# Fitting a helical minibinder to a clostridial nucleotidyl transferase domain

This site on a polymerase nucleotidyl transferase domain-containing protein from Clostridia mixes exposed hydrophobic side chains with charged ones, many of them acidic. The chemical problem is to cover the nonpolar surface without stranding those charges away from water or a partner.

Target: MAGTTAQERLTSVLRDFKRGVEEIYGHRLKRIVLYGSHARGDAREDSDVDILLILGDPVNSADERAKLSELILELCLEHDVVLSVLPIGESTYATGKQPFLRNVRREGVVVA

Starting design, a 71-residue minibinder: MKKKRRRREILKAVKKPMNEFFEENEELIERILNGEDDDEDDEADRFLLAFLSDYAYFIRILLRKVKEEEQ

Folding the sequences together gives this model.
Amino acid sequence: MAGTTAQERLTSVLRDFKRGVEEIYGHRLKRIVLYGSHARGDAREDSDVDILLILGDPVNSADERAKLSELILELCLEHDVVLSVLPIGESTYATGKQPFLRNVRREGVVVA
Amino acid sequence: MKKKRRRREILKAVKKPMNEFFEENEELIERILNGEDDDEDDEADRFLLAFLSDYAYFIRILLRKVKEEEQ
């Protein structure tokens, strides 16, 4: 195919992200949730790809970001998108009552 | 290939400031996500969303620099 549409870039980056985090985390990977404008269906071509990464407890956010940073940067460059990835523990995701988490659980799209 | 080697060098240089951007607020973000602040306060949620937006914008700037240096 001569060009790549925004939807094809989203599908490709999510597939590659899923494969990458499955390799990094194995059994600790619990869920990948797409949220924000792409999940609502109102994304623009230059919209960020917002991802909540749910991992088995315990989760230290700085440690998880350090494990993820190279993958994220490589995918952003390869697919010409911005990935905004927020790692979070499974227990926090399941029980959190903040409006942010309630909205993600309500309107997010499970990728894995 | 010289282009792939240069990309790797640039990525090493941008990985650190990307991680450090988040690190300055790490404890506050963790407290918000774990619900350790006032759990009915929309201000914490608005801060989280604004921070994530700033983080994404910072990443976008870094990626533009990588692409420009590769040209």

All structures and binding outcomes here are predictions from a modelled interface, not measurements. Substitutions are always in the binder, and target residues are marked as such.

## 1. E26K, Y55T

In this model, E26K with Y55T appears to improve binding. On helix 1, E26 pairs with target R65 and hydrogen-bonds to target S61 and A62; K26 instead forms a salt bridge with target D63. Position 55 makes no steady contact either way, so the new pairing is a plausible but unproven cause. Both substitutions carry forward.

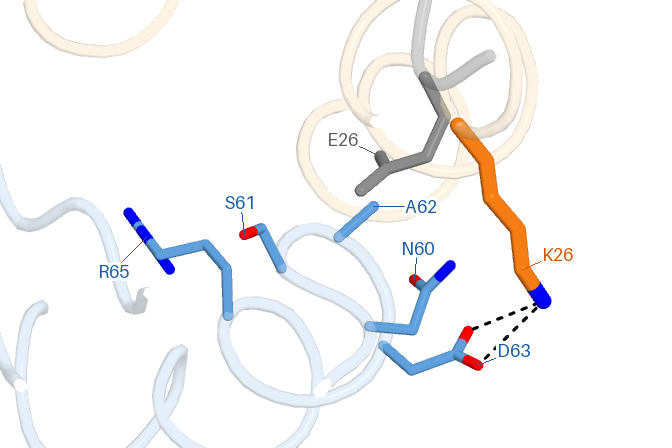
E26K near target D63 and R65, with the old side chain gray, the new one orange and target residues blue. In every panel, a dashed line is a polar contact in that particular model; the text follows the consensus of the predictions, so the two can differ.

## 2. M18H, L33Y

The M18H, L33Y mutant is predicted to bind far worse than the best design so far. On helix 1, M18 lies against target R65, S69 and L73, and L33 against target I88. The mutant cannot be placed reliably, so its contacts offer no explanation. Neither substitution is kept.

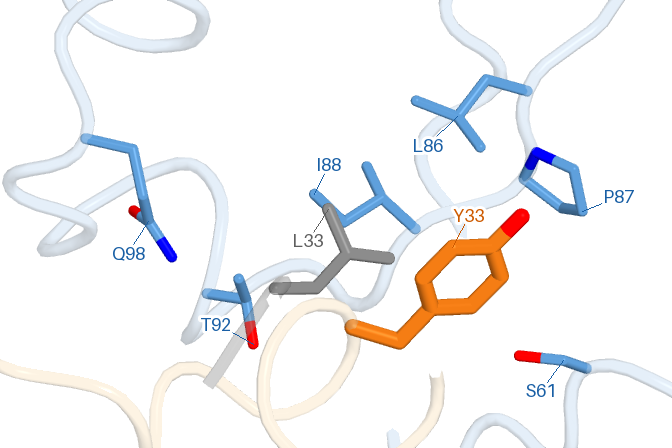
L33Y near target L86, I88 and Q98.

## 3. F22E, I32Y, L48D

Together, F22E, I32Y and L48D are computed to be strongly affinity-reducing and are dropped. F22 covers target A62 and R65, while L48 on helix 2 meets target L86 and F100. No dependable complex emerges, but putting carboxylates in these packed positions is probably costly.

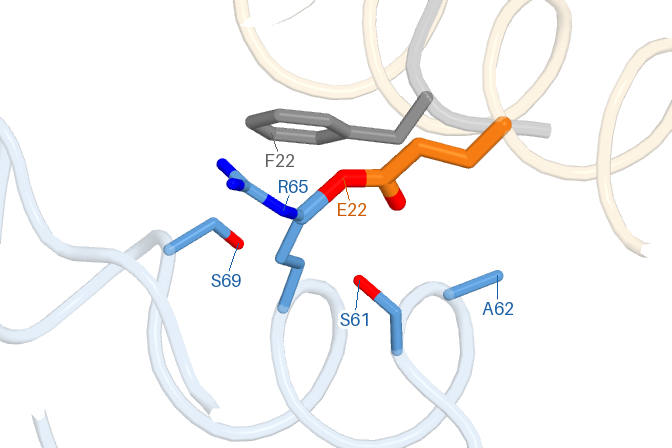
F22E beside target A62 and R65.

## 4. D38P, L63R

The predicted effect of D38P with L63R is severely detrimental, and neither stays. Loop residue D38 has no lasting target contact, while L63 on helix 2 touches target L77. With the mutant's placement uncertain, altered loop geometry cannot be separated from lost packing.

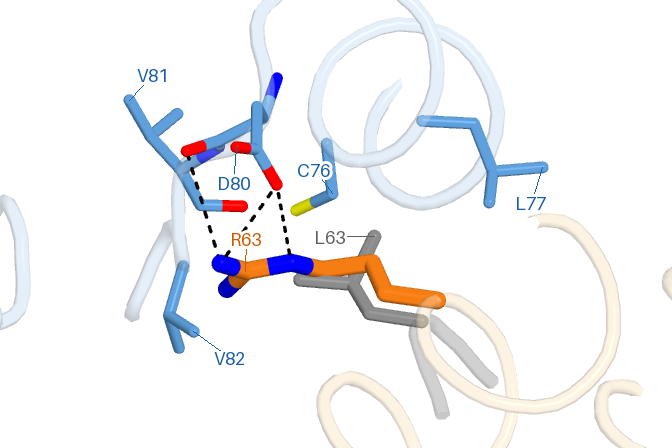
L63R near target L77 and D80.

## 5. F22Y, E30R, L33Q

In silico, F22Y, E30R and L33Q should lower affinity sharply. They alter three contact points on helix 1: F22 at target A62 and R65, E30 at target S61, and L33 at target I88. No trustworthy arrangement shows which matters most, and all are discarded.

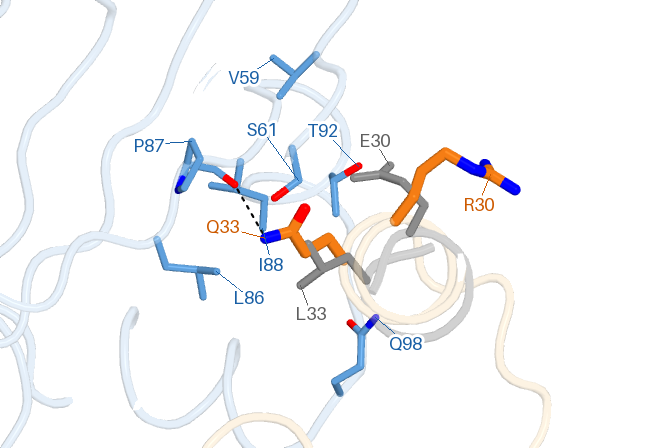
L33Q and E30R near target S61, I88 and Q98.

## 6. D38S, R60N

In this model, D38S with R60N appears to leave the binder much worse at binding. R60 on helix 2 forms a salt bridge with target D48, hydrogen-bonds to the target D46 backbone and rests on target V82. The shorter, neutral asparagine only grazes that valine, a likely cause since position 38 stays off the interface. Both are rejected.

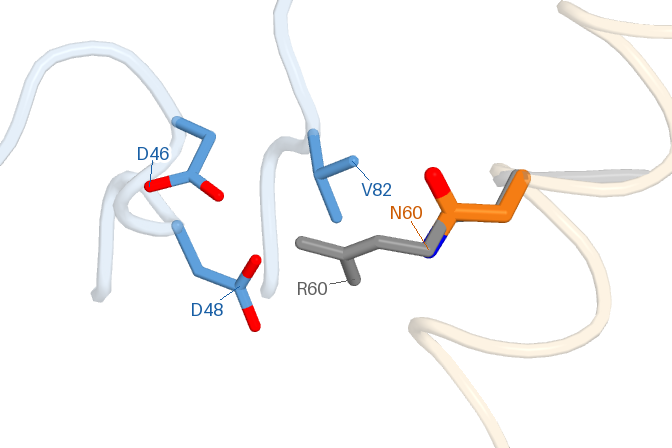
R60N beside target D46, D48 and V82.

## 7. M18Y, L48V

The M18Y, L48V mutant is expected to bind far more weakly and is set aside. Y18 keeps target S69 and L73 but loses target R65, and the smaller V48 scarcely reaches target L86 and F100. Looser packing on both helices may be responsible.

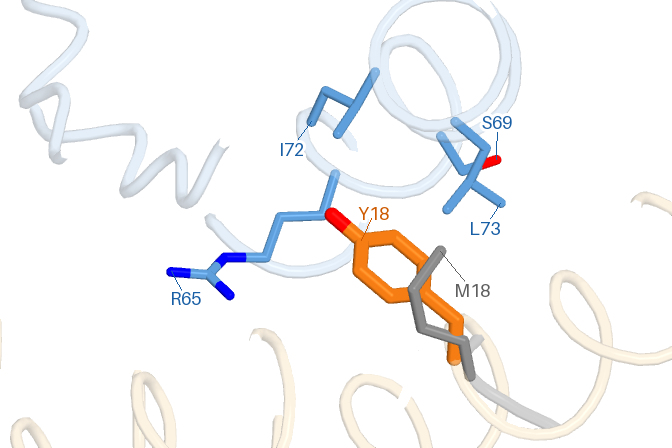
M18Y near target R65, S69 and L73.

## 8. L11R, K15F, N19R

Combining L11R, K15F and N19R is a strongly affinity-reducing change in the model, and none is retained. L11 normally touches target L73 and E74, K15 pairs with target E70, and N19 hydrogen-bonds to target S69. Scrambling this helix 1 pattern may spoil the match, though the new contacts are unresolved.

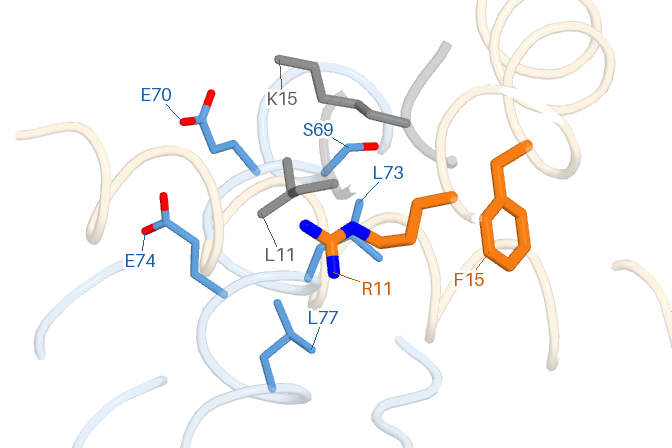
L11R and K15F laid onto the earlier design's pose, near target E70, L73 and E74.

## 9. E23D, R60W

The computed effect of E23D with R60W is highly detrimental, so both are dropped. D23 preserves a negative charge at a position near target D63, while tryptophan cannot reproduce the salt bridge from R60 to target D48. That loss is a reasonable suspect, but the binding geometry is uncertain.

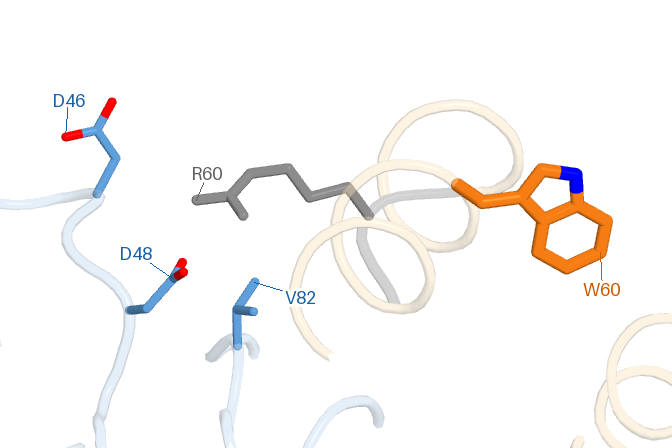
R60W laid onto the earlier design's pose, beside target D46, D48 and V82.

## 10. E30Y, L63A

In silico, E30Y and L63A should greatly reduce affinity. They remove the carboxylate that hydrogen-bonds to target S61 and trim the leucine touching target L77. The model finds no convincing placement, leaving the cause open, and neither advances.

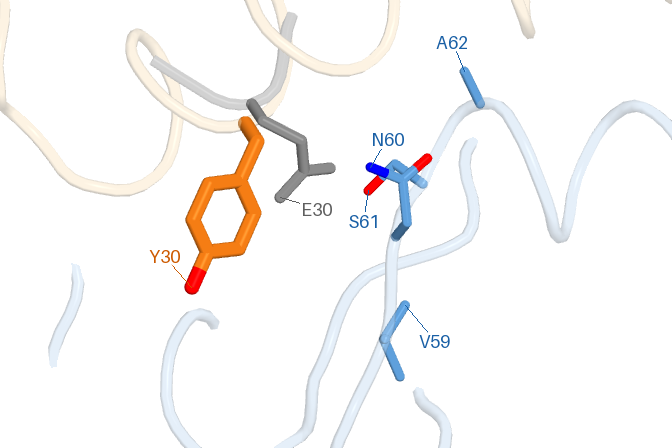
E30Y near target N60 and S61.

## 11. R60K, K67E

In this model, R60K with K67E appears to weaken binding greatly, and the pair is rejected. K60 keeps the salt bridge to target D48 but loses the hydrogen bond to the target D46 backbone. The charge reversal at 67 removes a salt bridge with target D80. Either loss could matter.

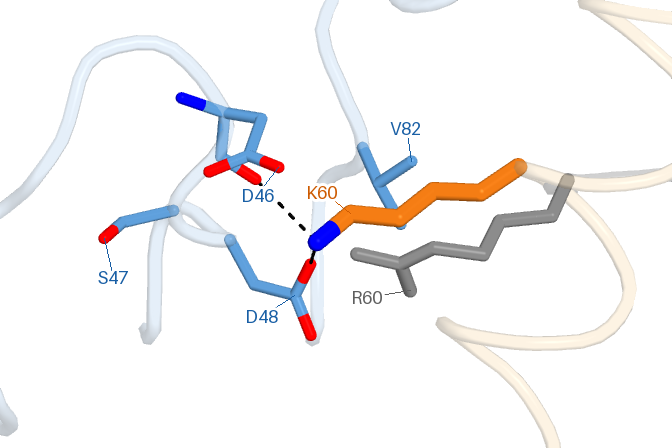
R60K beside target D46, D48 and V82.

## 12. D42M, L52Y, L63F

The D42M, L52Y, L63F mutant is predicted to bind much worse and is discarded. F63 spreads beyond target L77 to its neighbours, but Y52 loses target L86, M42 loses a glancing contact with target P99, and binder L48 leaves target F100. Extra packing at one end apparently fails to offset these losses.

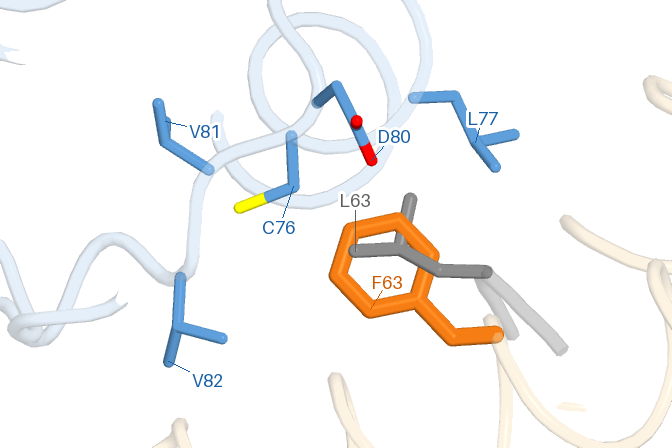
L63F among target C76, L77, D80, V81 and V82.

## 13. E30Q, D45E

Together, E30Q and D45E are an affinity-enhancing change in the model. Q30 retains only the hydrogen bond to the target S61 backbone. E45 on helix 2, like D45, lies against target P99 and F100 and bonds to the latter's backbone. Elsewhere, binder L33 gains target L86 while other packing is lost, so the contacts do not clearly explain the improvement. Both carry forward.

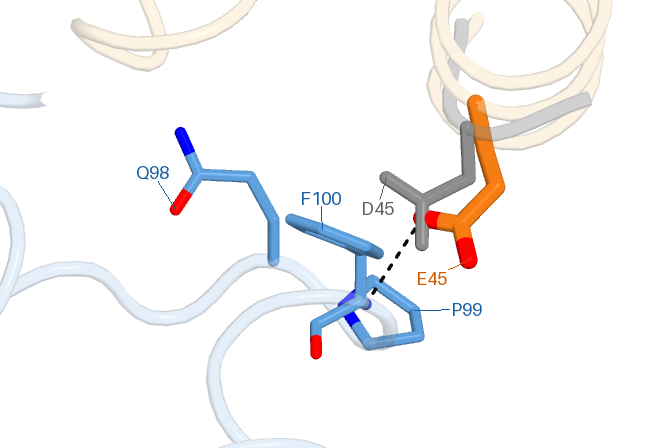
D45E beside target Q98, P99 and F100.

## 14. F22W, A56S, L63K

The predicted effect of F22W, A56S and L63K is favorable, and all three join the best design so far. The larger W22 keeps target R65 and trades target A66 for target S61, A62 and L86. S56 hydrogen-bonds to target D48, which alanine only brushes. K63 leaves target C76 and L77 and takes over binder K67's salt bridge with target D80. Each could help, but none is tested alone.

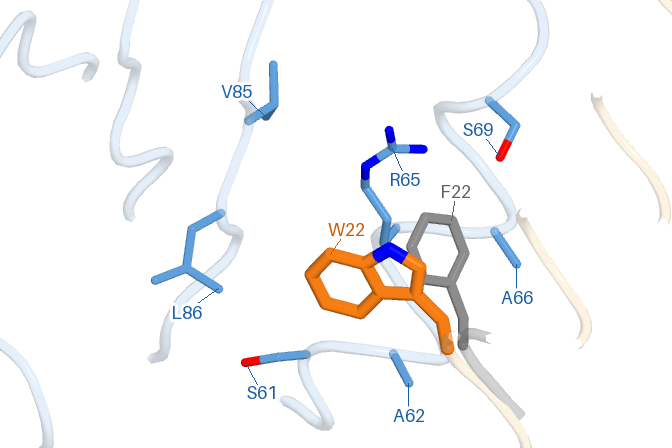
F22W among target S61, A62, R65 and L86.

## 15. L11F, I32V, E43A

In silico, L11F, I32V and E43A should leave affinity about unchanged, and they are not adopted. F11 adds target E70 and L77 to its contacts, but binder R7 loses that same leucine, so gains and losses may cancel. V32 keeps its backbone hydrogen bond to target Q98, and position 43 remains without a steady partner.

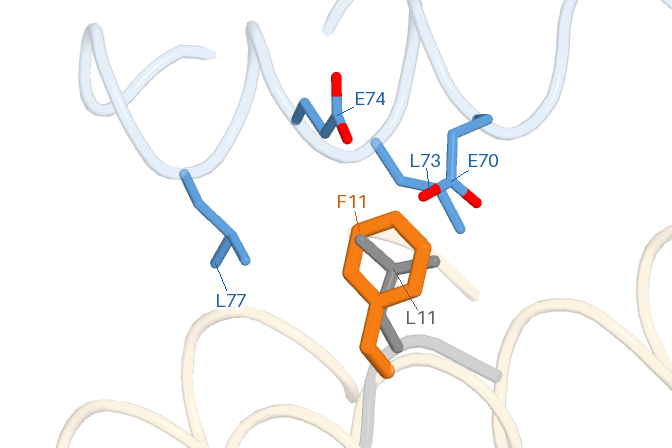
L11F near target E70, L73, E74 and L77.

## 16. I32R, K63W

In this model, I32R with K63W appears to weaken binding, and neither is kept. R32 preserves its backbone bond to target Q98. W63 still touches target D80 and V81 but cannot form lysine's salt bridge, which may explain the decline despite added contacts elsewhere.

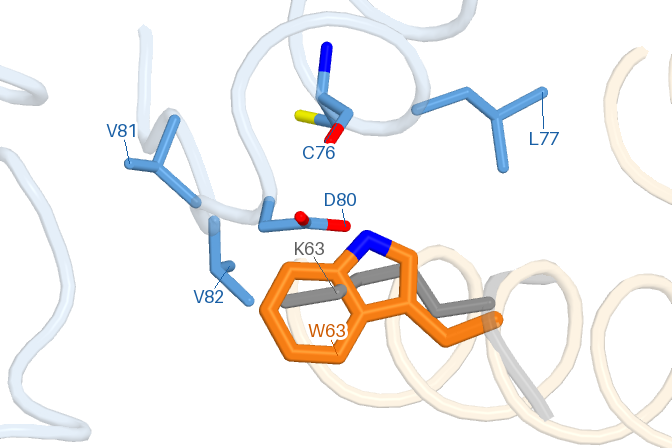
K63W beside target D80 and V81.

## 17. K15R, E45Y, L52K

The K15R, E45Y, L52K mutant is predicted to bind worse and is dropped. R15 keeps the salt bridge to target E70 and adds a hydrogen bond to target S69. Y45 trades target P99 for a hydrogen bond to target N103, and K52 leaves target L86 to pair with target D50. The new polar contacts seem not to repay the lost packing.

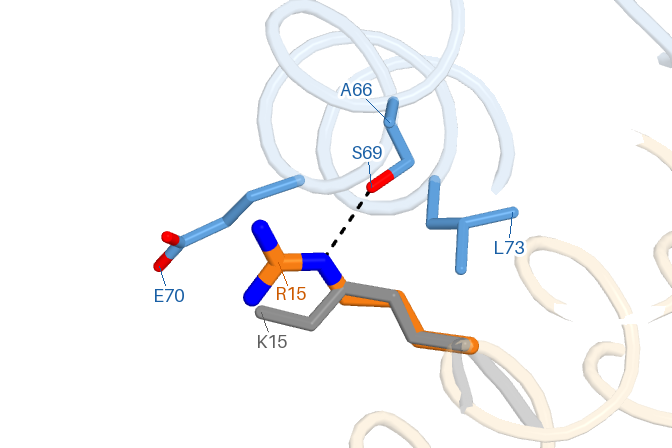
K15R near target S69, E70 and L73.

## The final design and what this target wants

The best design overall is mutant 14, predicted to bind far better than the start. It carries F22W, E26K, E30Q, D45E, Y55T, A56S and L63K.

Final sequence: MKKKRRRREILKAVKKPMNEFWEENKELIQRILNGEDDDEDDEAERFLLAFLSDTSYFIRILKRKVKEEEQ

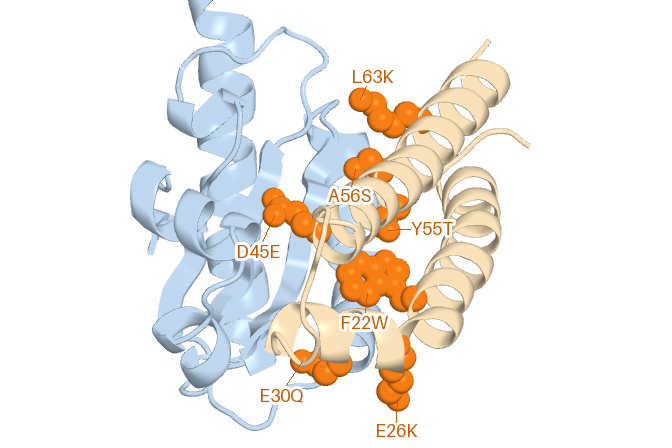
The final complex, with the target pale blue, the binder pale orange and side chains that differ from the start as orange spheres.

The predictions favor hydrophobic packing along both binder helices: L11 and M18 on target L73, W22, L33 and L52 on target L86, and L48 and L49 on target F100. Around this surface they favor positive charges facing acids, with K15 at target E70, K26 at target D63, R60 at target D48 and K63 at target D80. Neutral hydrogen-bonding side chains suit binder positions 30 and 56, and glutamate suits 45.

Because substitutions come in groups, preferences at single positions remain inferences. With that caution, the predictions argue against replacing binder R60, shrinking or charging L48, or exchanging M18 or L52 for aromatic or polar residues. They favor adding contacts only where the existing packing and charge pairing largely survive.